# Mutating a nanobody against a bacterial lyase-like protein

The target is a bacterial protein annotated as a predicted enzyme related to lactoylglutathione lyase, and the binder is a 115-residue nanobody.

Target sequence: MVLLPQLNQHGDVKMSAEIPLVWSEIPVADMARAKRFYQEVLGLHCSEDPMPECEYVSVSRTSGDTACFGLIKHPQMAPSMTASVVYLHLGDKLGTTIGQLEAQGVQILLPPMPIKKGECGYCAQIADSEGNRLGLWAMQL

Starting nanobody: QVQLQESGGGLVQAGGSLRLSCAASGSIASIYYRTWYRQAPGKQREWVATMNSEGETAYASSVEGRFTLSRDNAKNTVYLQMNSLKPEDTAVYYCNLNQNNKQYWGQGTQVTVSS

Predicted complex (target, then binder):
Amino acid sequence: MVLLPQLNQHGDVKMSAEIPLVWSEIPVADMARAKRFYQEVLGLHCSEDPMPECEYVSVSRTSGDTACFGLIKHPQMAPSMTASVVYLHLGDKLGTTIGQLEAQGVQILLPPMPIKKGECGYCAQIADSEGNRLGLWAMQL
Amino acid sequence: QVQLQESGGGLVQAGGSLRLSCAASGSIASIYYRTWYRQAPGKQREWVATMNSEGETAYASSVEGRFTLSRDNAKNTVYLQMNSLKPEDTAVYYCNLNQNNKQYWGQGTQVTVSS
């Protein structure tokens, strides 16, 4: 089951409608564990979003922001290291972010590296609490 | 199974230089990442620099222009040349290798920069 994002309070979907990617869903095996990871380790805001056939949490940068993606627990959607990678922008300096995550015990799968010699920023990859490969991106190290 | 050994730390005056080495032994994959982290007293460990198996590098902004990674593939060793050292660079420096979704760590080498 795929859930579409809701419009923000201002009824403005211009950025979402103009960009072909409108939502992402990250499968989780244990929602309580995933919420702790995404809130306490990644510093994001999670809101429970009751759905008929799954456990669902909407994720935003802060409590005042429009949600950006969902965490979904559904029997047909399993975490994976070998599927699509969702990239998140958590902080402005990727090296600082990676150091902080490593210090908290997060598994670093790919340390920070430039994209096109830094012209498109920098990327890294980590494992989330559920066994998904998660991308991180920033314009600076 | 991979083992890492750091060396080259020591005491140096501000403005000085040191070269750290990290020798790797065991089965080294064709795709890998060699990273230095450091941990100063009372602080969390921070990322310093990474080199991939193609030789491409990335540096933390606090060290860019002063620190340079290099390698000797025959010895499976990476080096961190640290120039223009500052007291803020005082830390235990740890080398790290990522390959096949696993990390390997050295035991660390102390660098102390006196003012």
């Amino acid at each position: 089951m795929v859930l579409l994002p809701q419009l923000n309070q201002h009824g403005d979907v211009k950025m979402s409608a103009e960009i072909p990617l409108v939502w992402s869903e990250i499968p989780v095996a244990d929602m309580a564990r995933a919420k702790r990871f995404y809130q306490e380790v990644l510093g994001l805001h999670c809101s429970e979003d009751p759905m008929p056939e799954c456990e669902y949490v909407s994720v935003s940068r802060t409590s005042g922001d429009t949600a950006c993606f969902g965490l979904i627990k559904h029997p047909q959607m399993a975490p994976s290291m070998t599927a699509s990678v969702v990239y998140l922008h958590l902080g402005d300096k990727l090296g600082t972010t990676i150091g902080q995550l490593e210090a908290q015990g997060v598994q670093i799968l790919l340390p920070p590296m430039p994209i096109k010699k830094g012209e498109c920023g920098y990327c890294a990859q980590i494992a989330d609490s559920e066994g998904n490969r998660l991308g991180l991106w920033a314009m600076q190290l | 199974q991979v083992q890492l050994q750091e060396s080259g730390g020591g005491l140096v005056q501000a403005g000085g230089s040191l070269r750290l080495s990290c020798a790797a032994s065991g089965s080294i994959a064709s795709i890998y990442y060699r990273t230095w982290y450091r941990q100063a007293p009372g602080k969390q460990r921070e990322w310093v620099a990474t080199m991939n198996s193609e030789g491409e590098t990335a540096y933390a902004s606090s060290v860019e222009g002063r620190f340079t990674l290099s390698r000797d593939n025959a010895k499976n060793t990476v080096y961190l040349q640290m120039n223009s050292l500052k007291p803020e660079d005082t830390a235990v420096y740890y080398c790290n290798l990522n390959q096949n979704n696993k990390q390997y760590w050295g035991q660390g080498t102390q660098v102390t920069v006196s003012s």

Residues are numbered sequentially along each chain, without antibody numbering conventions. Every structure here, and every gain, loss or tie, is a computational estimate rather than a measurement.

The nanobody sits against a largely nonpolar stretch of the target running from I108 to P114. Y33 in CDR1 lies on the target's L110, P111 and M113. In CDR2, T50 meets P111 and M113, N52 meets M113, and E56 reaches M113 and P114. In CDR3, N98 hydrogen-bonds to the backbone of I108, while N101 rests on L109 and hydrogen-bonds to Q107 and R133.

The framework takes part too. Y37, R45 and W105 surround E102 on a target helix, with R45 forming a salt bridge, and W47 covers the target's G95, P112 and L141. Each step mutates the parent sequence, meaning the best design so far.

## Step 1: Y59->I

Y59->I, compared with the starting sequence, is predicted to enhance affinity for the target. This CDR2 position only grazes the target's L141, whether it holds tyrosine or isoleucine. The new contact comes from next door, where the binder's A58 now rests on L141. The smaller, branched side chain may let this segment settle closer to the leucine. I59 is carried forward.

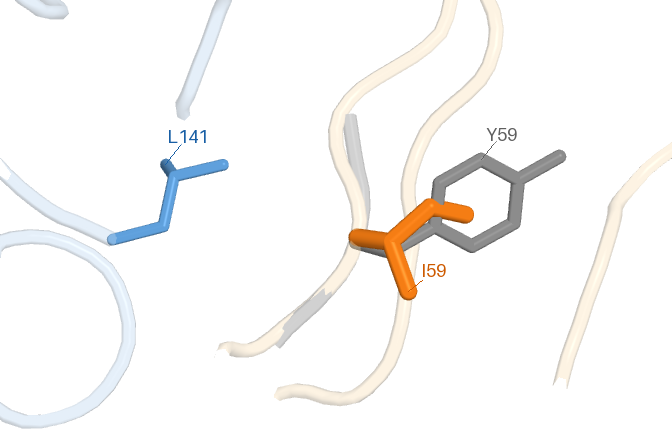
Y59->I near the target's L141, with the old side chain in gray, the new one in orange and the target in blue. Throughout, dashed lines are the polar contacts of just the one model drawn; some don't hold up in repeat predictions, and the text doesn't count them.

## Step 2: Y33->E

Per the model, Y33->E probably impairs recognition of the target severely. The tyrosine in CDR1 spreads its ring across the target's L110, P111 and M113, whereas the glutamate variant cannot be placed with confidence. A likely reason is that these nonpolar residues suit a broad ring and offer nothing to compensate a charge. Y33 stays.

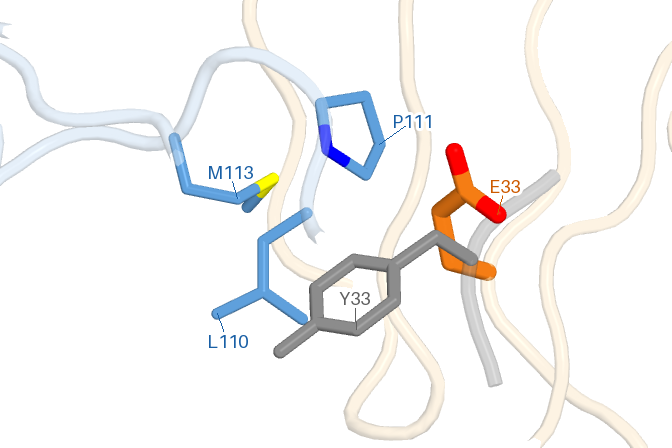
Y33->E with the target's L110, P111 and M113, the variant laid onto the parent's pose.

## Step 3: T50->F

Applied to the parent sequence, T50->F is expected to strongly disfavor binding. The CDR2 threonine fits against the target's P111 and M113, and with phenylalanine there is no reliable pose. A nonpolar ring might seem a good match for proline and methionine, but there is probably too little room for one. T50 is retained.

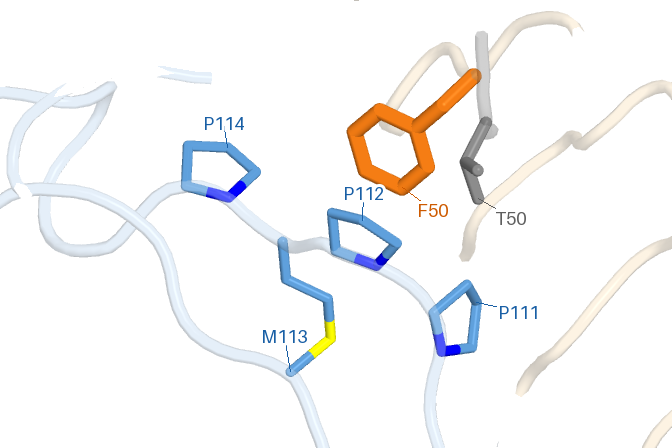
T50->F beside the target's P111, P112, M113 and P114.

## Step 4: N52->R

Between N52->R and the parent sequence, the predicted advantage in binding goes to the parent. Both side chains lie against the target's M113 from CDR2, so the contacts alone do not explain the drop. Arginine may simply bring length and charge to a spot where it finds no acidic partner. N52 stays.

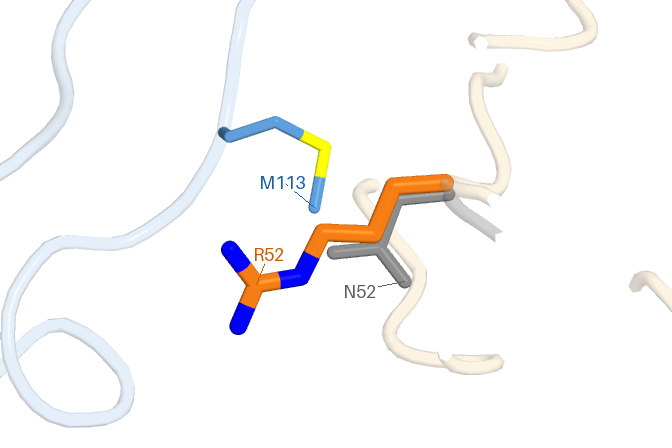
N52->R next to the target's M113.

## Step 5: N101->D

With N101->D, predicted binding goes up. This CDR3 residue keeps its backbone hydrogen bond to the target's Q107 and its contact with L109, while its hydrogen bond to R133 becomes a salt bridge. Aspartate has nearly the shape of asparagine, so it plausibly adds attraction to the positive arginine without disturbing the fit. D101 joins the parent sequence.

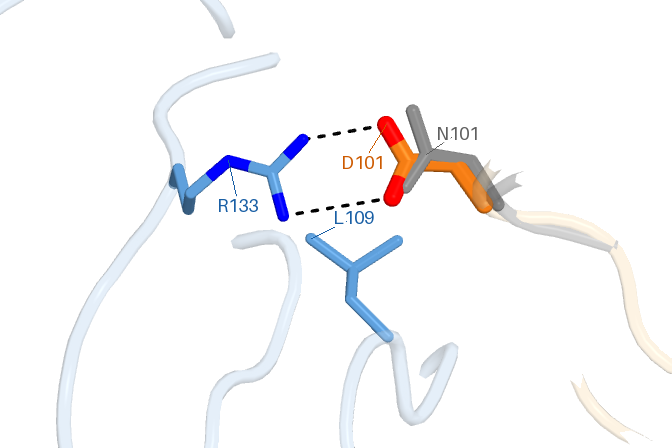
N101->D with the target's L109 and R133.

## Step 6: Q103->F

The modeled complex suggests that Q103->F greatly loosens binding to the target. The CDR3 glutamine only brushes the target's I108, whereas phenylalanine presses against Q107, I108 and L109.

Its neighbors shift, however. The binder's N98 moves its hydrogen bond from the backbone of I108 to that of L109 and loses contact with P111, and D101 loses its backbone hydrogen bond to Q107. The ring seems to gain its contacts by pushing the loop out of register. Q103 is kept.

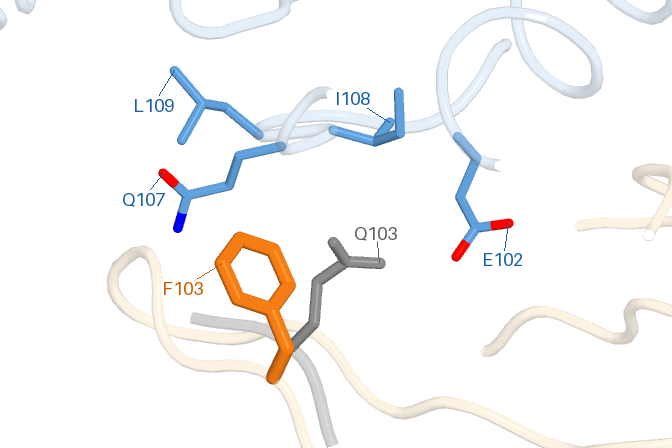
Q103->F with the target's E102, Q107, I108 and L109.

## Step 7: E56->L + D101->I

E56->L + D101->I is predicted to reduce affinity relative to the parent sequence. In CDR2, leucine meets the target's M113 and P114 just as glutamate does. In CDR3, isoleucine keeps the contacts with Q107 and L109 but cannot form the salt bridge to R133. That loss is the likeliest cause, though this step alone cannot separate the mutations. Neither is carried forward.

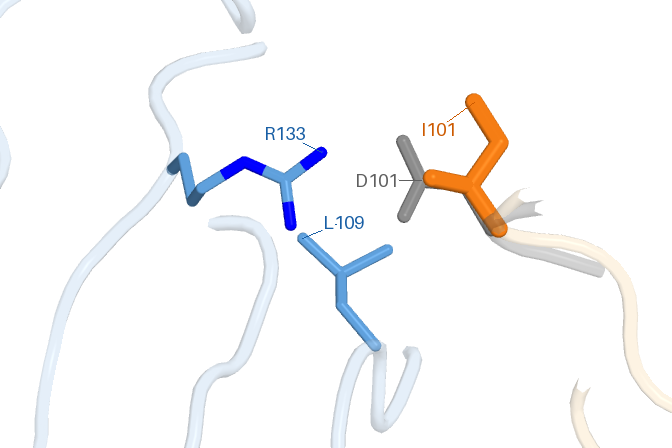
The D101->I mutation beside the target's L109 and R133.

## Step 8: T50->Y

According to the model, T50->Y probably does serious harm to recognition of the target. Tyrosine contacts the target's M113 and P114, where threonine contacts P111 and M113. Elsewhere, the binder's Q103 gains a contact with I108, but Y37 comes away from E102, Q44 from A103 and N52 from M113. Such scattered losses suggest that the ring tilts the whole nanobody, consistent with the crowding inferred for phenylalanine. T50 stays.

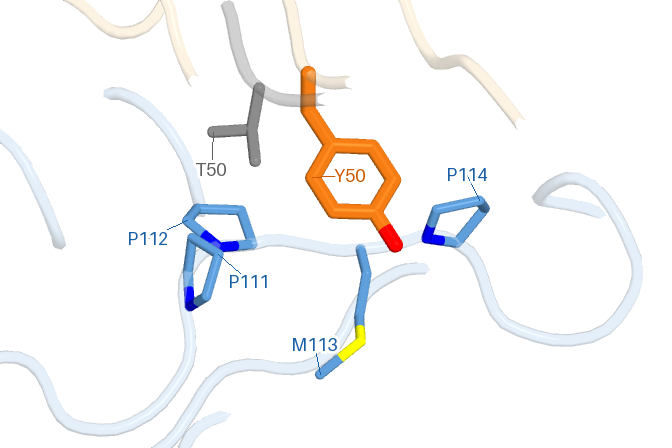
T50->Y against the target's P111, P112, M113 and P114.

## Step 9: A58->V

Applied to the parent sequence, A58->V disfavors binding in the prediction. Alanine in CDR2 touches only the target's L141, while valine also reaches P114 and Y122. Meanwhile the binder's T50 loses its contact with M113. The extra methyl groups may prop CDR2 away from the target, costing more than they add. A58 is retained.

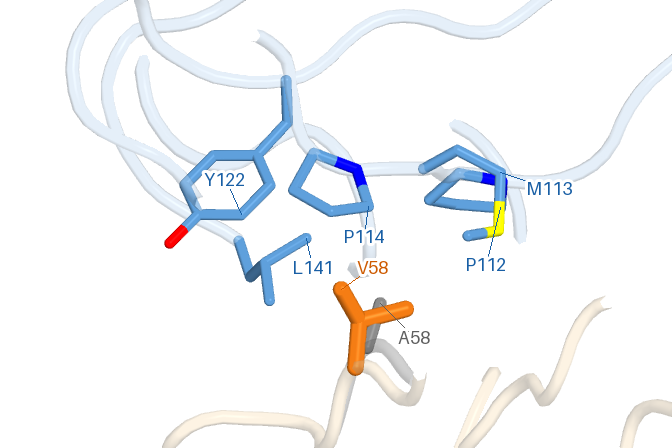
A58->V among the target's P112, M113, P114, Y122 and L141.

## Step 10: Y33->M

Y33->M versus the parent sequence gives the parent a large advantage in computed binding. Methionine reaches the same target residues as tyrosine, L110, P111 and M113, but the binder's E56 loses hold of M113 and P114. Taken with the glutamate result, this suggests that nonpolar character is not enough, and that the flat, rigid shape of tyrosine matters. Y33 stays.

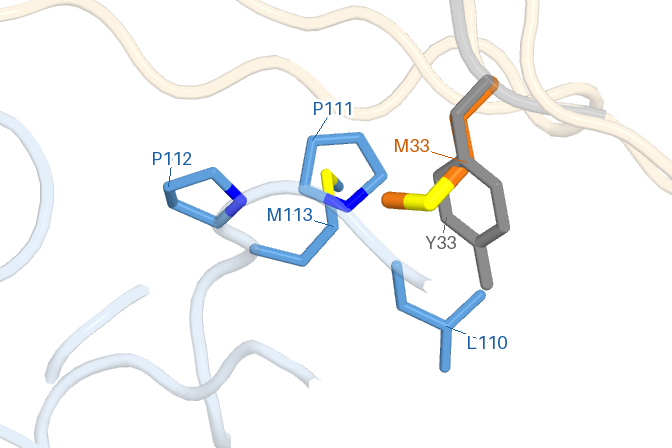
Y33->M over the target's L110, P111, P112 and M113.

## Step 11: R34->M + T35->S

Under R34->M + T35->S, modeled binding rises. Neither CDR1 position does much directly: residue 34 has no consistent target contact before or after, and residue 35 only skims the target's P111. Farther away, the framework's S61 gains a hydrogen bond to the backbone of L141. The pair may subtly change how the nanobody sits, but neither mutation can be credited individually. Both enter the parent sequence.

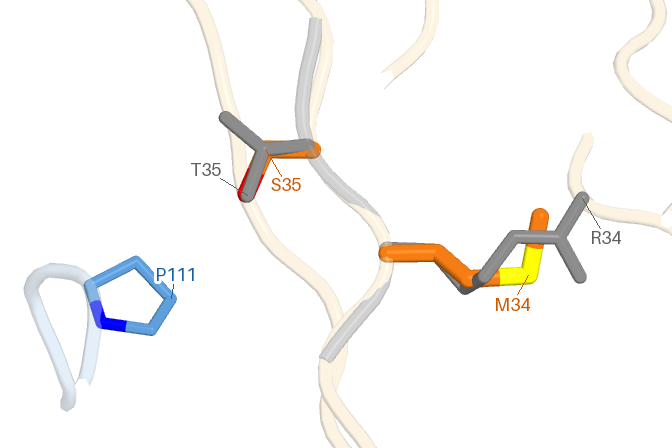
R34->M + T35->S, shown with the target's P111.

## Step 12: E56->L

The modeled complex suggests that E56->L leaves binding essentially unchanged. In the current parent sequence, this CDR2 glutamate only lightly touches the target's M113 and P114. Leucine sits more firmly on both, to no evident benefit, so E56 stays. The tie also points to D101->I as the cause of the drop in step 7, although the parent has changed since then.

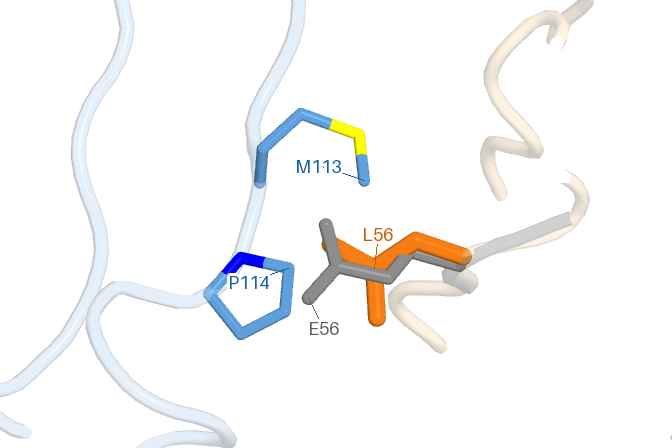
E56->L near the target's M113 and P114.

## Step 13: I59->N

I59->N, compared with the parent sequence, is predicted to lower affinity. Asparagine, like isoleucine, hardly reaches the target's L141, but the hydrogen bond from the binder's S61 to the L141 backbone disappears. As in step 1, position 59 seems to act through its neighbors, with isoleucine perhaps supporting the local backbone better than tyrosine or asparagine. I59 is kept.

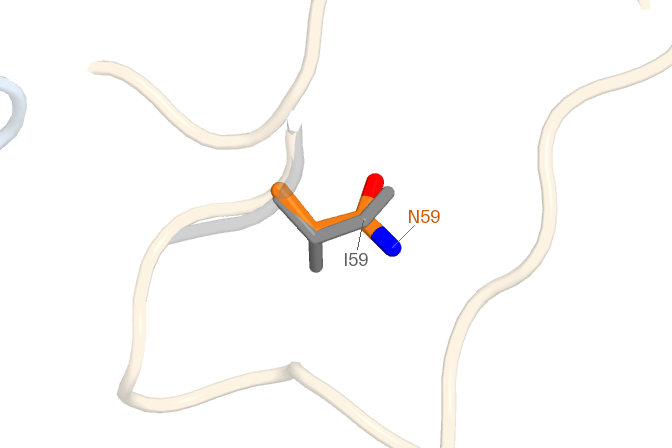
I59->N, with no target residue close enough to be drawn.

## Step 14: E56->I

Per the model, E56->I probably leaves recognition of the target intact. Isoleucine rests on the target's P114, replacing glutamate's faint contacts with M113 and P114. With an acidic residue and two nonpolar ones faring alike, this part of CDR2 looks like a tolerant edge of the interface. E56 remains.

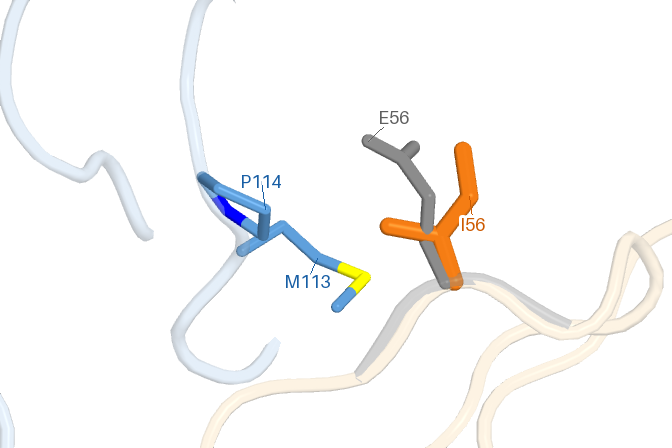
E56->I near the target's M113 and P114.

## Step 15: T50->I + N52->I

Applied to the parent sequence, T50->I + N52->I is expected to disfavor binding heavily. The original CDR2 residues both lie on the target's M113, with T50 also on P111, and the double mutant yields no dependable pose. Added bulk at position 50 would fit the earlier results there, but either mutation could be responsible. Both are dropped.

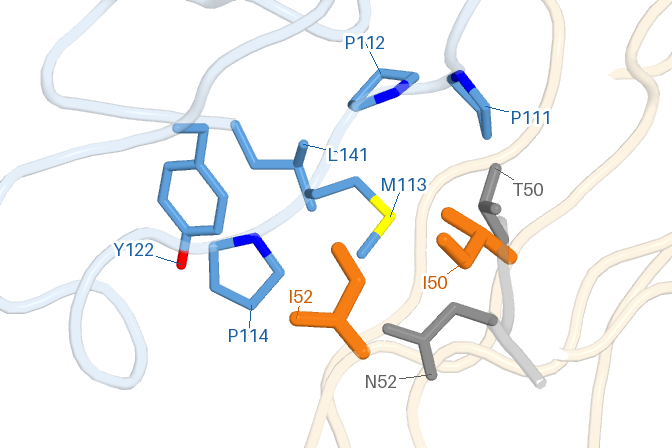
T50->I + N52->I with the target's P111, P112, M113, P114, Y122 and L141.

## Step 16: N52->W + I59->T

Set against N52->W + I59->T, the parent sequence has a wide lead in predicted binding. Tryptophan still contacts the target's M113, and threonine still just grazes L141, so the contacts offer little explanation. Tryptophan may be too large, as arginine may have been, and threonine may lack the support that isoleucine gives. Their effects cannot be separated, and neither is kept.

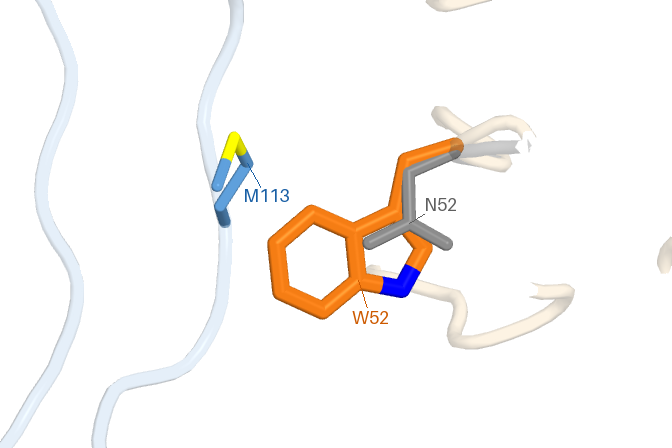
The N52->W mutation beside the target's M113.

## Step 17: N52->G

With N52->G, computed binding stays about where it is. Removing the side chain leaves only a faint contact with the target's M113, at no apparent cost. Asparagine therefore seems to contribute little, and avoiding bulk may matter more at this position than touching the methionine. The parent sequence keeps N52.

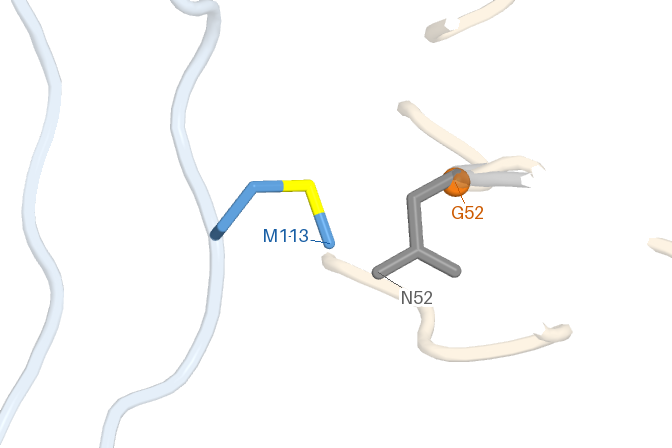
N52->G next to the target's M113.

## The resulting design

The best design overall is the one from step 11, carrying R34->M + T35->S + Y59->I + N101->D. It is predicted to bind far better than the starting nanobody, and its interface is modeled with confidence.

Final sequence: QVQLQESGGGLVQAGGSLRLSCAASGSIASIYYMSWYRQAPGKQREWVATMNSEGETAIASSVEGRFTLSRDNAKNTVYLQMNSLKPEDTAVYYCNLNQNDKQYWGQGTQVTVSS

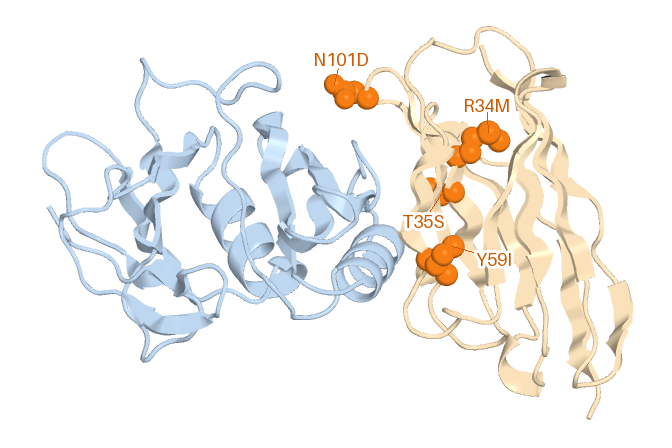
The whole final complex, with the target in pale blue, the nanobody in pale orange and the side chains that differ from the start as orange spheres.

## What this target wants from a binder

On the target's nonpolar patch of L110, P111 and M113, the predictions favor tyrosine at binder position 33, with a compact threonine at 50. At the target's R133, they favor aspartate at 101. The CDR3 hydrogen bonds from N98 to the I108 backbone and from D101 to Q107 appear worth protecting.

Near the target's L141, they favor alanine at 58 and isoleucine at 59, along with the hydrogen bond from S61 that appears when M34 and S35 are introduced together. The framework supplies Y37, R45 and W105 around the target's E102, Q44 on A103, and W47 on G95, P112 and L141, although no step tests those residues.

Position 56 accepts glutamate, leucine or isoleucine, and position 52 accepts asparagine or glycine. The predictions argue against replacing Y33 with a charged or flexible side chain, giving up the salt bridge to R133, or adding bulk at 50, 52, 58 or 103. On this surface, a larger side chain can touch more of the target and still lower predicted affinity, apparently by displacing contacts already in place.